Changing a nanobody against a TetR-type protein from Desulforamulus

The starting design was a 113-residue nanobody lying against helices of an HTH TetR-type domain-containing protein from Desulforamulus. Every structure and binding outcome here was computed, and nothing was measured.

Target: MNISGLKFGFRKFTIDDIATDLGISKKTVYKHFESKRQIISELIEMHVAMEINKTSEAMQTEGSWEEKFKRVIINEIRETPDWLLEELMRYFPEEWKKTRAIGDFKRQQINKLIKQGIATGDIRPDVNLAIIDLAIAKVVDSAFNFQFLKEHDLSLSQVIDEIEKLFLYGIMKRN

Starting nanobody: DVQLVESGGGLVQPGGSLRLSCAASESIFRTNSMAWYRQGPGEQRELVAVIFRNGNTVYADSVKGRFTISRDNAKNMVYLLMSNLRPEDTAVYYCNRLGGDPWGQGTQVTVSS

Modelled complex:
């Protein structure tokens, strides 16, 4: 079950909803899970696994370093409603923390791509990798400020798109 | 409090093998997926391998096919079997839960020709 498919959010779904979605009885759900929070925890762990695998596959797919960079940046965030992410962050902070692993892995892959692009001459050789990594981490963390997003009538996906452009065009070698 | 104890590191020649162990508190182990990370000199800590609560595993490309993560839920232990080691694998290795704080002391792995 994909977390983006939770129509009523993490707070309002019931054990009945889960049983119906899985096609099993409530008794069977309780047999495997102690609580609603445990179910949410398992859903988040499955999501993290899926996103890490997708990122690994994006690195394996043939293409230019720029194409790989764009694919690695792509995240289910673009397919997940902002209100659902806000709800997770606000009401289930321990489960939210698990998603940090996705970002950490993506930045790890981006660092590899930048090193490769420098080696091939596609990226400026004077790029400081530690500075780029720090900037990406801080800007992305700041983007999960849903009050800021609402104040400026922005979606999280719009912010990620602008961040991608800012860094990509800043590091590419100019002719 | 959270207790994570890494062990099994050492000096090994290229092509060699090591098995790292991680003891975690029951409270961490029971409710979390577990991972191995590493940090080379002057580098950021990077994810090496994850073993999820459902048993699925994920590996960084640089170690895929050479490293194997496993867990023993009865003993609250996580292992990293490292084979065909390369100088690039030299690092302090840490275990933790996904998204975790705090960190243990780590265990040093040095691969030297």
């Amino acid at each position: 079950m994909n977390i983006s498919g939770l129509k009523f959010g993490f707070r309002k779904f019931t054990i009945d909803d889960i049983a119906t979605d899985l096609g099993i009885s409530k008794k069977t759900v309780y047999k495997h899970f102690e609580s609603k929070r445990q179910i949410i925890s398992e859903l988040i762990e499955m999501h993290v696994a899926m996103e890490i695998n997708k990122t690994s596959e994006a690195m394996q797919t043939e293409g230019s370093w720029e194409e790989k960079f764009k694919r690695v940046i792509i995240n289910e965030i673009r397919e997940t409603p902002d209100w659902l992410l806000e709800e997770l962050m606000r009401y289930f902070p321990e489960e939210w923390k698990k998603t940090r692993a996705i970002g950490d892995f993506k930045r790890q892959q981006i660092n590899k791509l930048i090193k490769q692009g420098i080696a091939t001459g596609d990226i400026r050789p004077d790029v400081n990798l530690a500075i780029i990594d720090l900037a990406i981490a801080k800007v992305v963390d700041s983007a999960f400020n849903f009050q800021f997003l609402k104040e400026h009538d922005l979606s999280l996906s719009q912010v990620i798109d602008e961040i991608e452009k800012l860094f990509l065009y800043g590091i590419m070698k100019r002719n | 409090d959270v207790q994570l104890v890494e062990s099994g590191g050492g000096l090994v020649q290229p092509g060699g093998s090591l098995r790292l162990s991680c003891a975690a508190s029951e409270s961490i182990f029971r409710t979390n997926s577990m991972a191995w990370y590493r940090q080379g000199p002057g580098e950021q800590r990077e994810l090496v391998a994850v073993i999820f609560r459902n048993g699925n595993t994920v590996y960084a490309d640089s170690v895929k096919g050479r490293f194997t993560i496993s867990r023993d839920n009865a003993k609250n232990m996580v292992y990293l079997l490292m084979s065909n080691l390369r100088p690039e694998d030299t690092a302090v290795y840490y275990c933790n839960r996904l998204g975790g704080d705090p960190w243990g002391q780590g265990t040093q792995v040095t691969v030297s020709s």

Numbering runs sequentially along each chain, without an antibody scheme. In CDR1, Ser33 hydrogen-bonded to target Glu45. In CDR2, Phe52 rested on target Val48 and Ala49, Arg53 formed a salt bridge with target Glu42, and Val58 met target Ile52. Leu98 of CDR3 lay on target Ala101, while framework Glu46 and Leu47 reached target Gln108 and Phe105. Each trial was compared with the parent sequence, meaning the best design up to that point.

Trial 1 made Ser33→Arg and Phe52→Arg, and scored below the parent sequence. The variant could not be placed reliably on the target. Arginine might seem a natural partner for target Glu45, but it may have been too long for the serine's spot, and at 52 it put a charge against a nonpolar patch. Either could have been responsible.

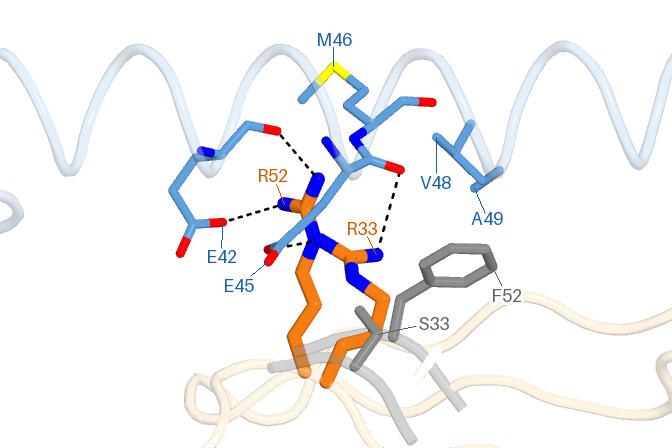
Phe52→Arg and Ser33→Arg near target Glu45, Val48 and Ala49, with old side chains gray, new ones orange and target residues blue. These views use one predicted model apiece and draw its polar contacts as dashes; only those that persist from model to model count as bonds in the text.

Trial 2 paired Ser33→Arg with Arg53→Tyr and was predicted to impair binding. Again there was no dependable model of the complex. Tyrosine could not have kept the salt bridge from Arg53 to target Glu42, and moving the positive charge to position 33 apparently did not compensate.

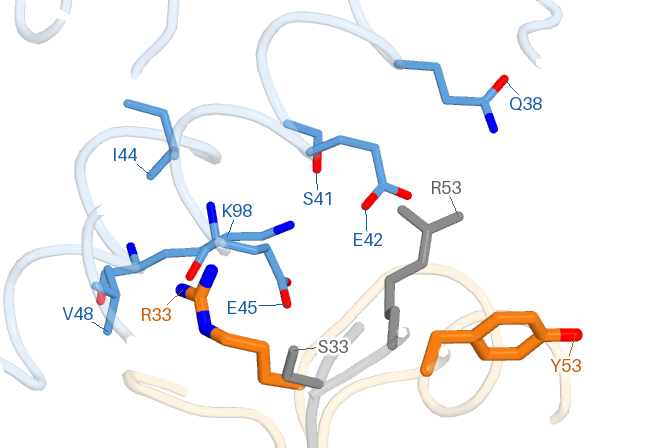
Ser33→Arg and Arg53→Tyr, laid onto the earlier design's pose, near target Glu42 and Glu45.

With Ser33→Ala and Val58→Ala, trial 3 scored above the parent sequence, and both changes were kept. Ala33 gave up the hydroxyl's hydrogen bond but retained the backbone one to target Glu45. Ala58 touched target Ala49 as well as Ile52. Elsewhere, binder Glu46 gained a salt bridge to target Lys112, binder Leu47 reached target Ile52, and binder Tyr59 made a backbone hydrogen bond to target Ser56, although binder Asp61 lost its bond to target Gln60. Smaller side chains may have let the surfaces settle closer.

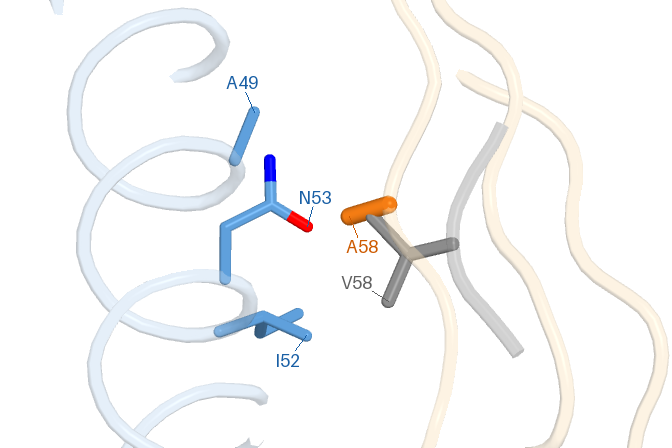
Val58→Ala beside target Ala49, Ile52 and Asn53.

Ala33→Leu and Phe52→Tyr, in trial 4, scored far below the parent sequence. The binding arrangement became uncertain. Both changes added bulk around target Glu45, where Ala33 had made its backbone bond and Phe52 had packed, so crowding is a plausible explanation.

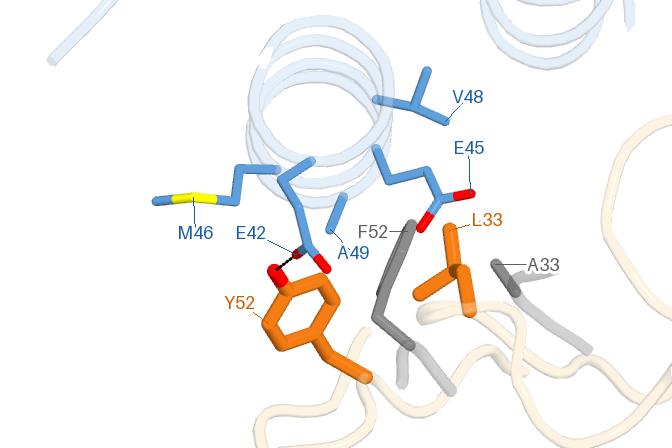
Phe52→Tyr and Ala33→Leu near target Glu45, Val48 and Ala49.

Trial 5 combined Ala33→Lys with Asn54→Leu in CDR2 and was predicted to impair binding severely. No trustworthy pose emerged. Asn54 had only grazed target Met46, whereas Ala33 had been bonded to target Glu45. That made the long lysine the likelier problem, despite its complementary charge, though it was not tested alone.

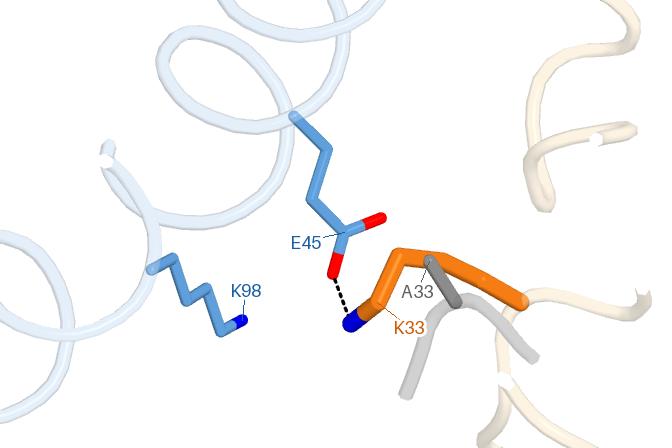
Ala33→Lys with target Glu45 and Lys98.

In trial 6, the CDR2 changes Val50→Tyr and Tyr59→Asn scored below the parent sequence. The position of the nanobody was again unclear. Val50 had been in light contact with target Ile52, perhaps with too little room for a ring. Tyr59 had bonded to target Ser56 through its backbone, which asparagine could in principle also do.

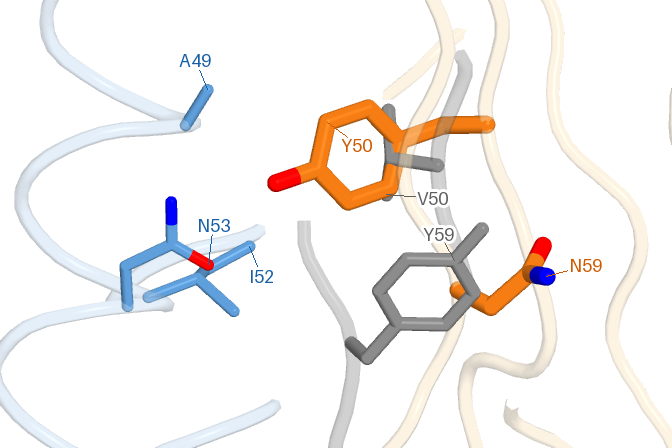
Val50→Tyr and Tyr59→Asn near target Ala49, Ile52 and Asn53.

Trial 7 introduced Asn32→Phe, Phe52→Glu and Tyr59→Leu, which together were predicted to improve binding and were carried forward. In CDR1, Phe32 packed against target Lys98, which asparagine had only brushed. Leu59 kept the backbone bond to target Ser56 and added one to Asn53. Glu52 touched only target Ala49, but binder Ala33 and Leu98 now packed on target Glu45, and binder Arg53 on target Glu42. Binder Leu47 lost target Phe105. The ring at 52 was evidently dispensable, but no single change could be credited.

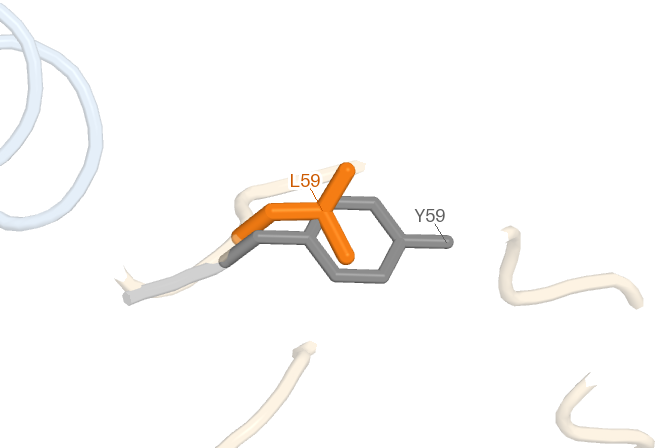
Tyr59→Leu, with no target residue close enough to be drawn.

Gly99→Thr alone, in trial 8, scored below the parent sequence. This CDR3 glycine had scarcely reached target Lys97, and threonine packed against target Val48 and Lys98. Meanwhile, binder Phe32 left target Lys98 for Glu45 and Met46, binder Leu47 lost target Ile52, and binder Glu52 lost target Ala49. The new packing seems to have been paid for by disturbing other contacts.

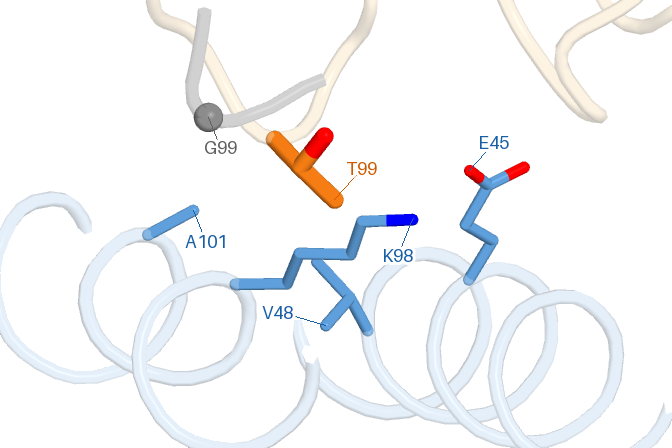
Gly99→Thr among target Glu45, Val48, Lys98 and Ala101.

Trial 9 made Arg30→Phe, Ala33→Leu and Leu98→Pro, and fell far below the parent sequence. It gave no convincing complex. Phenylalanine removed the charge behind a CDR1 salt bridge to target Glu34, leucine enlarged position 33, and proline replaced a side chain that had lain on target Glu45 and Val48. Any of these could have mattered.

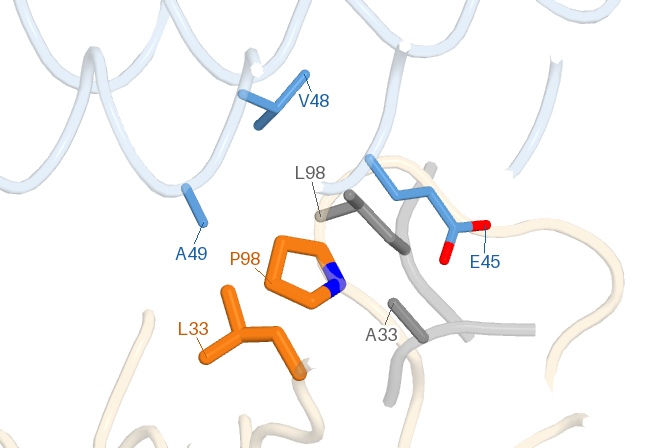
Leu98→Pro and Ala33→Leu near target Glu45, Val48 and Ala49.

For trial 10, Ala33→Arg and Arg53→Tyr were predicted to impair binding greatly. As in trial 2, these residues left the pose unresolved. Ala33 had been sitting against target Glu45, and Arg53 had both paired with target Glu42 and bonded to the backbone of target His32. The swap probably crowded the first site while removing a useful charge from the second.

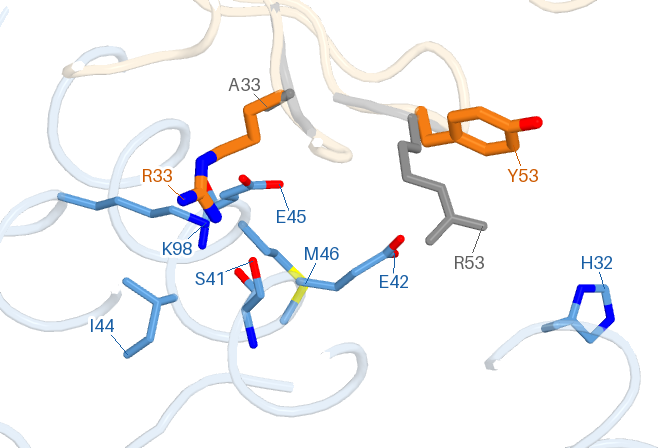
Ala33→Arg and Arg53→Tyr, laid onto the earlier design's pose, near target His32, Glu42 and Glu45.

Trial 11, Glu52→Pro by itself, was predicted to improve binding and became the parent sequence. Proline kept the contact with target Ala49 and added packing on Glu45. Binder Arg53 gained a salt bridge to target Glu45 and a hydrogen bond to Ser41, and binder Leu47 recovered target Phe105, while binder Leu98 lost target Glu45. Removing a negative charge beside an acidic helix probably helped, and proline may also have steadied the loop.

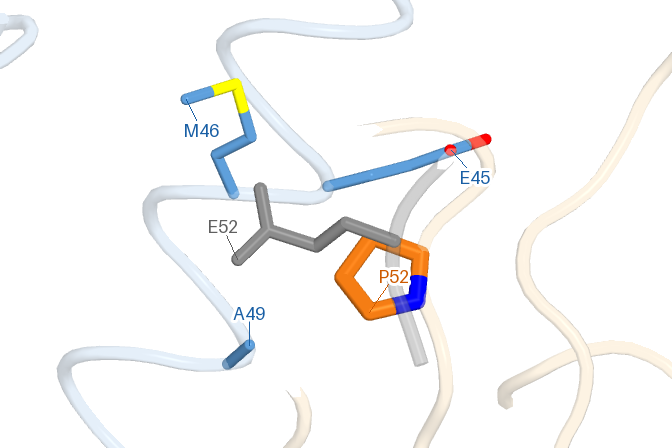
Glu52→Pro beside target Glu45, Met46 and Ala49.

Arg53→His, in trial 12, scored about level with the parent sequence and was not kept. Histidine lost the salt bridges to target Glu42 and Glu45 and the bond to Ser41, but still packed on and hydrogen-bonded to Glu42 and retained the backbone bond to Glu45. It also avoided arginine's close approach to the positive target Lys98, which may have offset the losses.

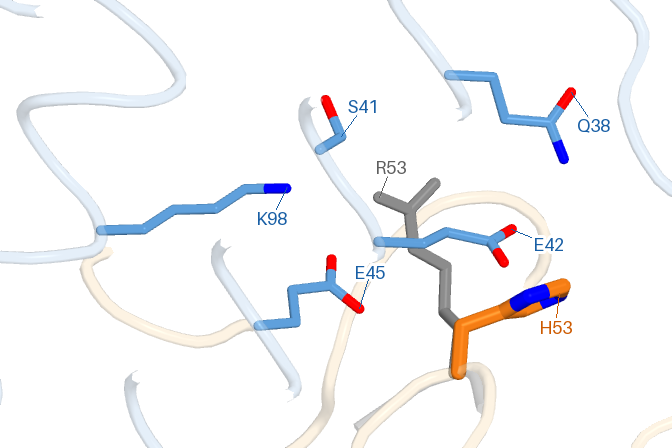
Arg53→His near target Ser41, Glu42, Glu45 and Lys98.

Trial 13 brought Phe32→Pro, Asn56→Ser and Leu59→Ala, with no clear predicted effect on binding, so the parent sequence stayed. Pro32 only skimmed target Lys98, and Ser56 in the binder was as marginal at target Ala49 as asparagine had been. Ala59 preserved the backbone bonds to target Asn53 and Ser56, suggesting that they did not need a large side chain. Binder Arg53 lost its bond to target Ser41, and binder Lys64 its salt bridge to target Glu57, at little apparent net cost.

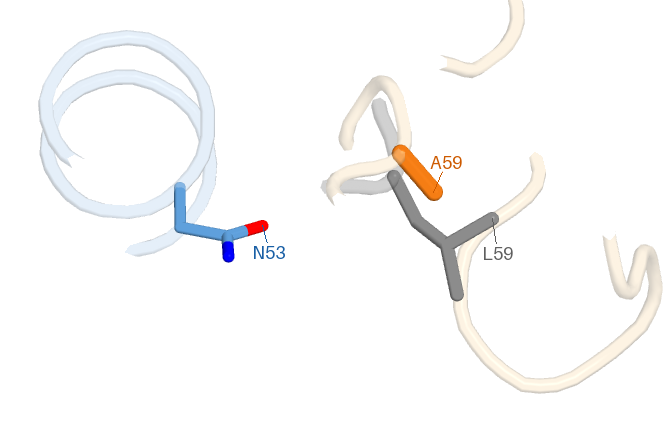
Leu59→Ala beside target Asn53.

Leu98→Val roughly tied with the parent sequence in trial 14 and was left out. Leucine had packed on target Val48 and Ala101, while the shorter valine made only glancing contact with target Lys98 and Ala101. That packing therefore seemed to contribute little.

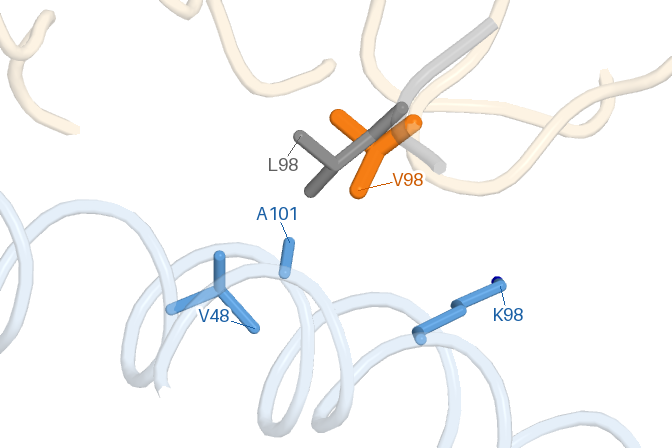
Leu98→Val near target Val48, Lys98 and Ala101.

Trial 15 combined Phe32→Asn with Gly99→Thr and scored above the parent sequence, so both were retained. The restored Asn32 only brushed target Lys98, and Thr99 packed on target Lys97 and Lys98, where glycine had made no steady contact. Binder Leu98 lost target Ala101. Phe32 and Thr99 may have competed for target Lys98 in trial 8, but position 52 had also changed since then, so that remains an inference.

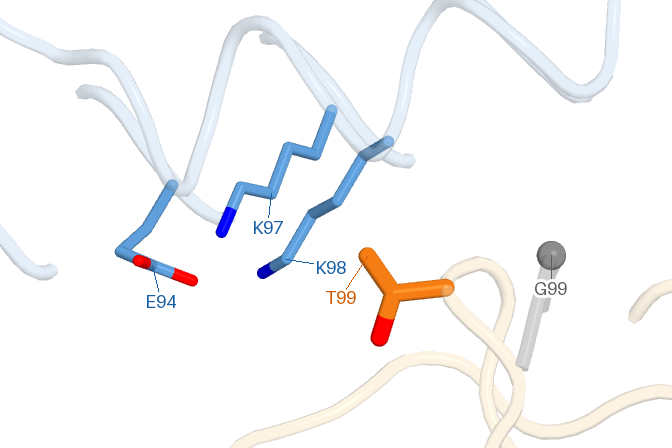
Gly99→Thr near target Glu94, Lys97 and Lys98.

This last design was the best overall, scoring far above the start with a confidently modelled interface. It carried Ser33→Ala, Phe52→Pro, Val58→Ala, Tyr59→Leu and Gly99→Thr.

Final nanobody: DVQLVESGGGLVQPGGSLRLSCAASESIFRTNAMAWYRQGPGEQRELVAVIPRNGNTALADSVKGRFTISRDNAKNMVYLLMSNLRPEDTAVYYCNRLTGDPWGQGTQVTVSS

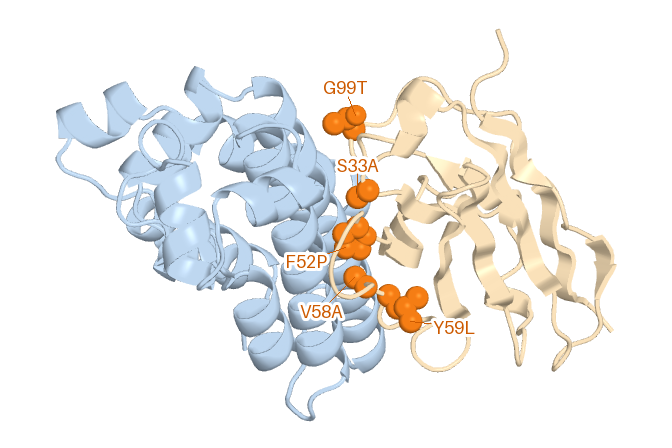
The final complex, with the target pale blue, the binder pale orange and side chains that differ from the start as orange spheres.

For this target, the predictions favored compact residues against the helix running from Glu42 to Ile52: alanine at binder positions 33 and 58, and proline at 52. Binder position 53 suited a hydrogen-bond donor for target Glu42, with arginine and histidine about equal. Position 59 bound through its backbone, and threonine at 99 was favored in the company of Asn32 and Pro52. Binder Arg30 and Glu46 supplied salt bridges to target Glu34 and Lys112, and binder Leu47 covered target Ile52 and Phe105, though none of these was tested alone.

The main thing the predictions disfavored was bulk at binder position 33. Every variant with arginine, lysine or leucine there scored below its parent sequence, albeit always alongside other changes. Tyrosine at 50, 52 or 53 also appeared only in losing combinations, a weaker warning. Even beside the target's acidic residues, a close fit appeared to matter more than an added positive charge.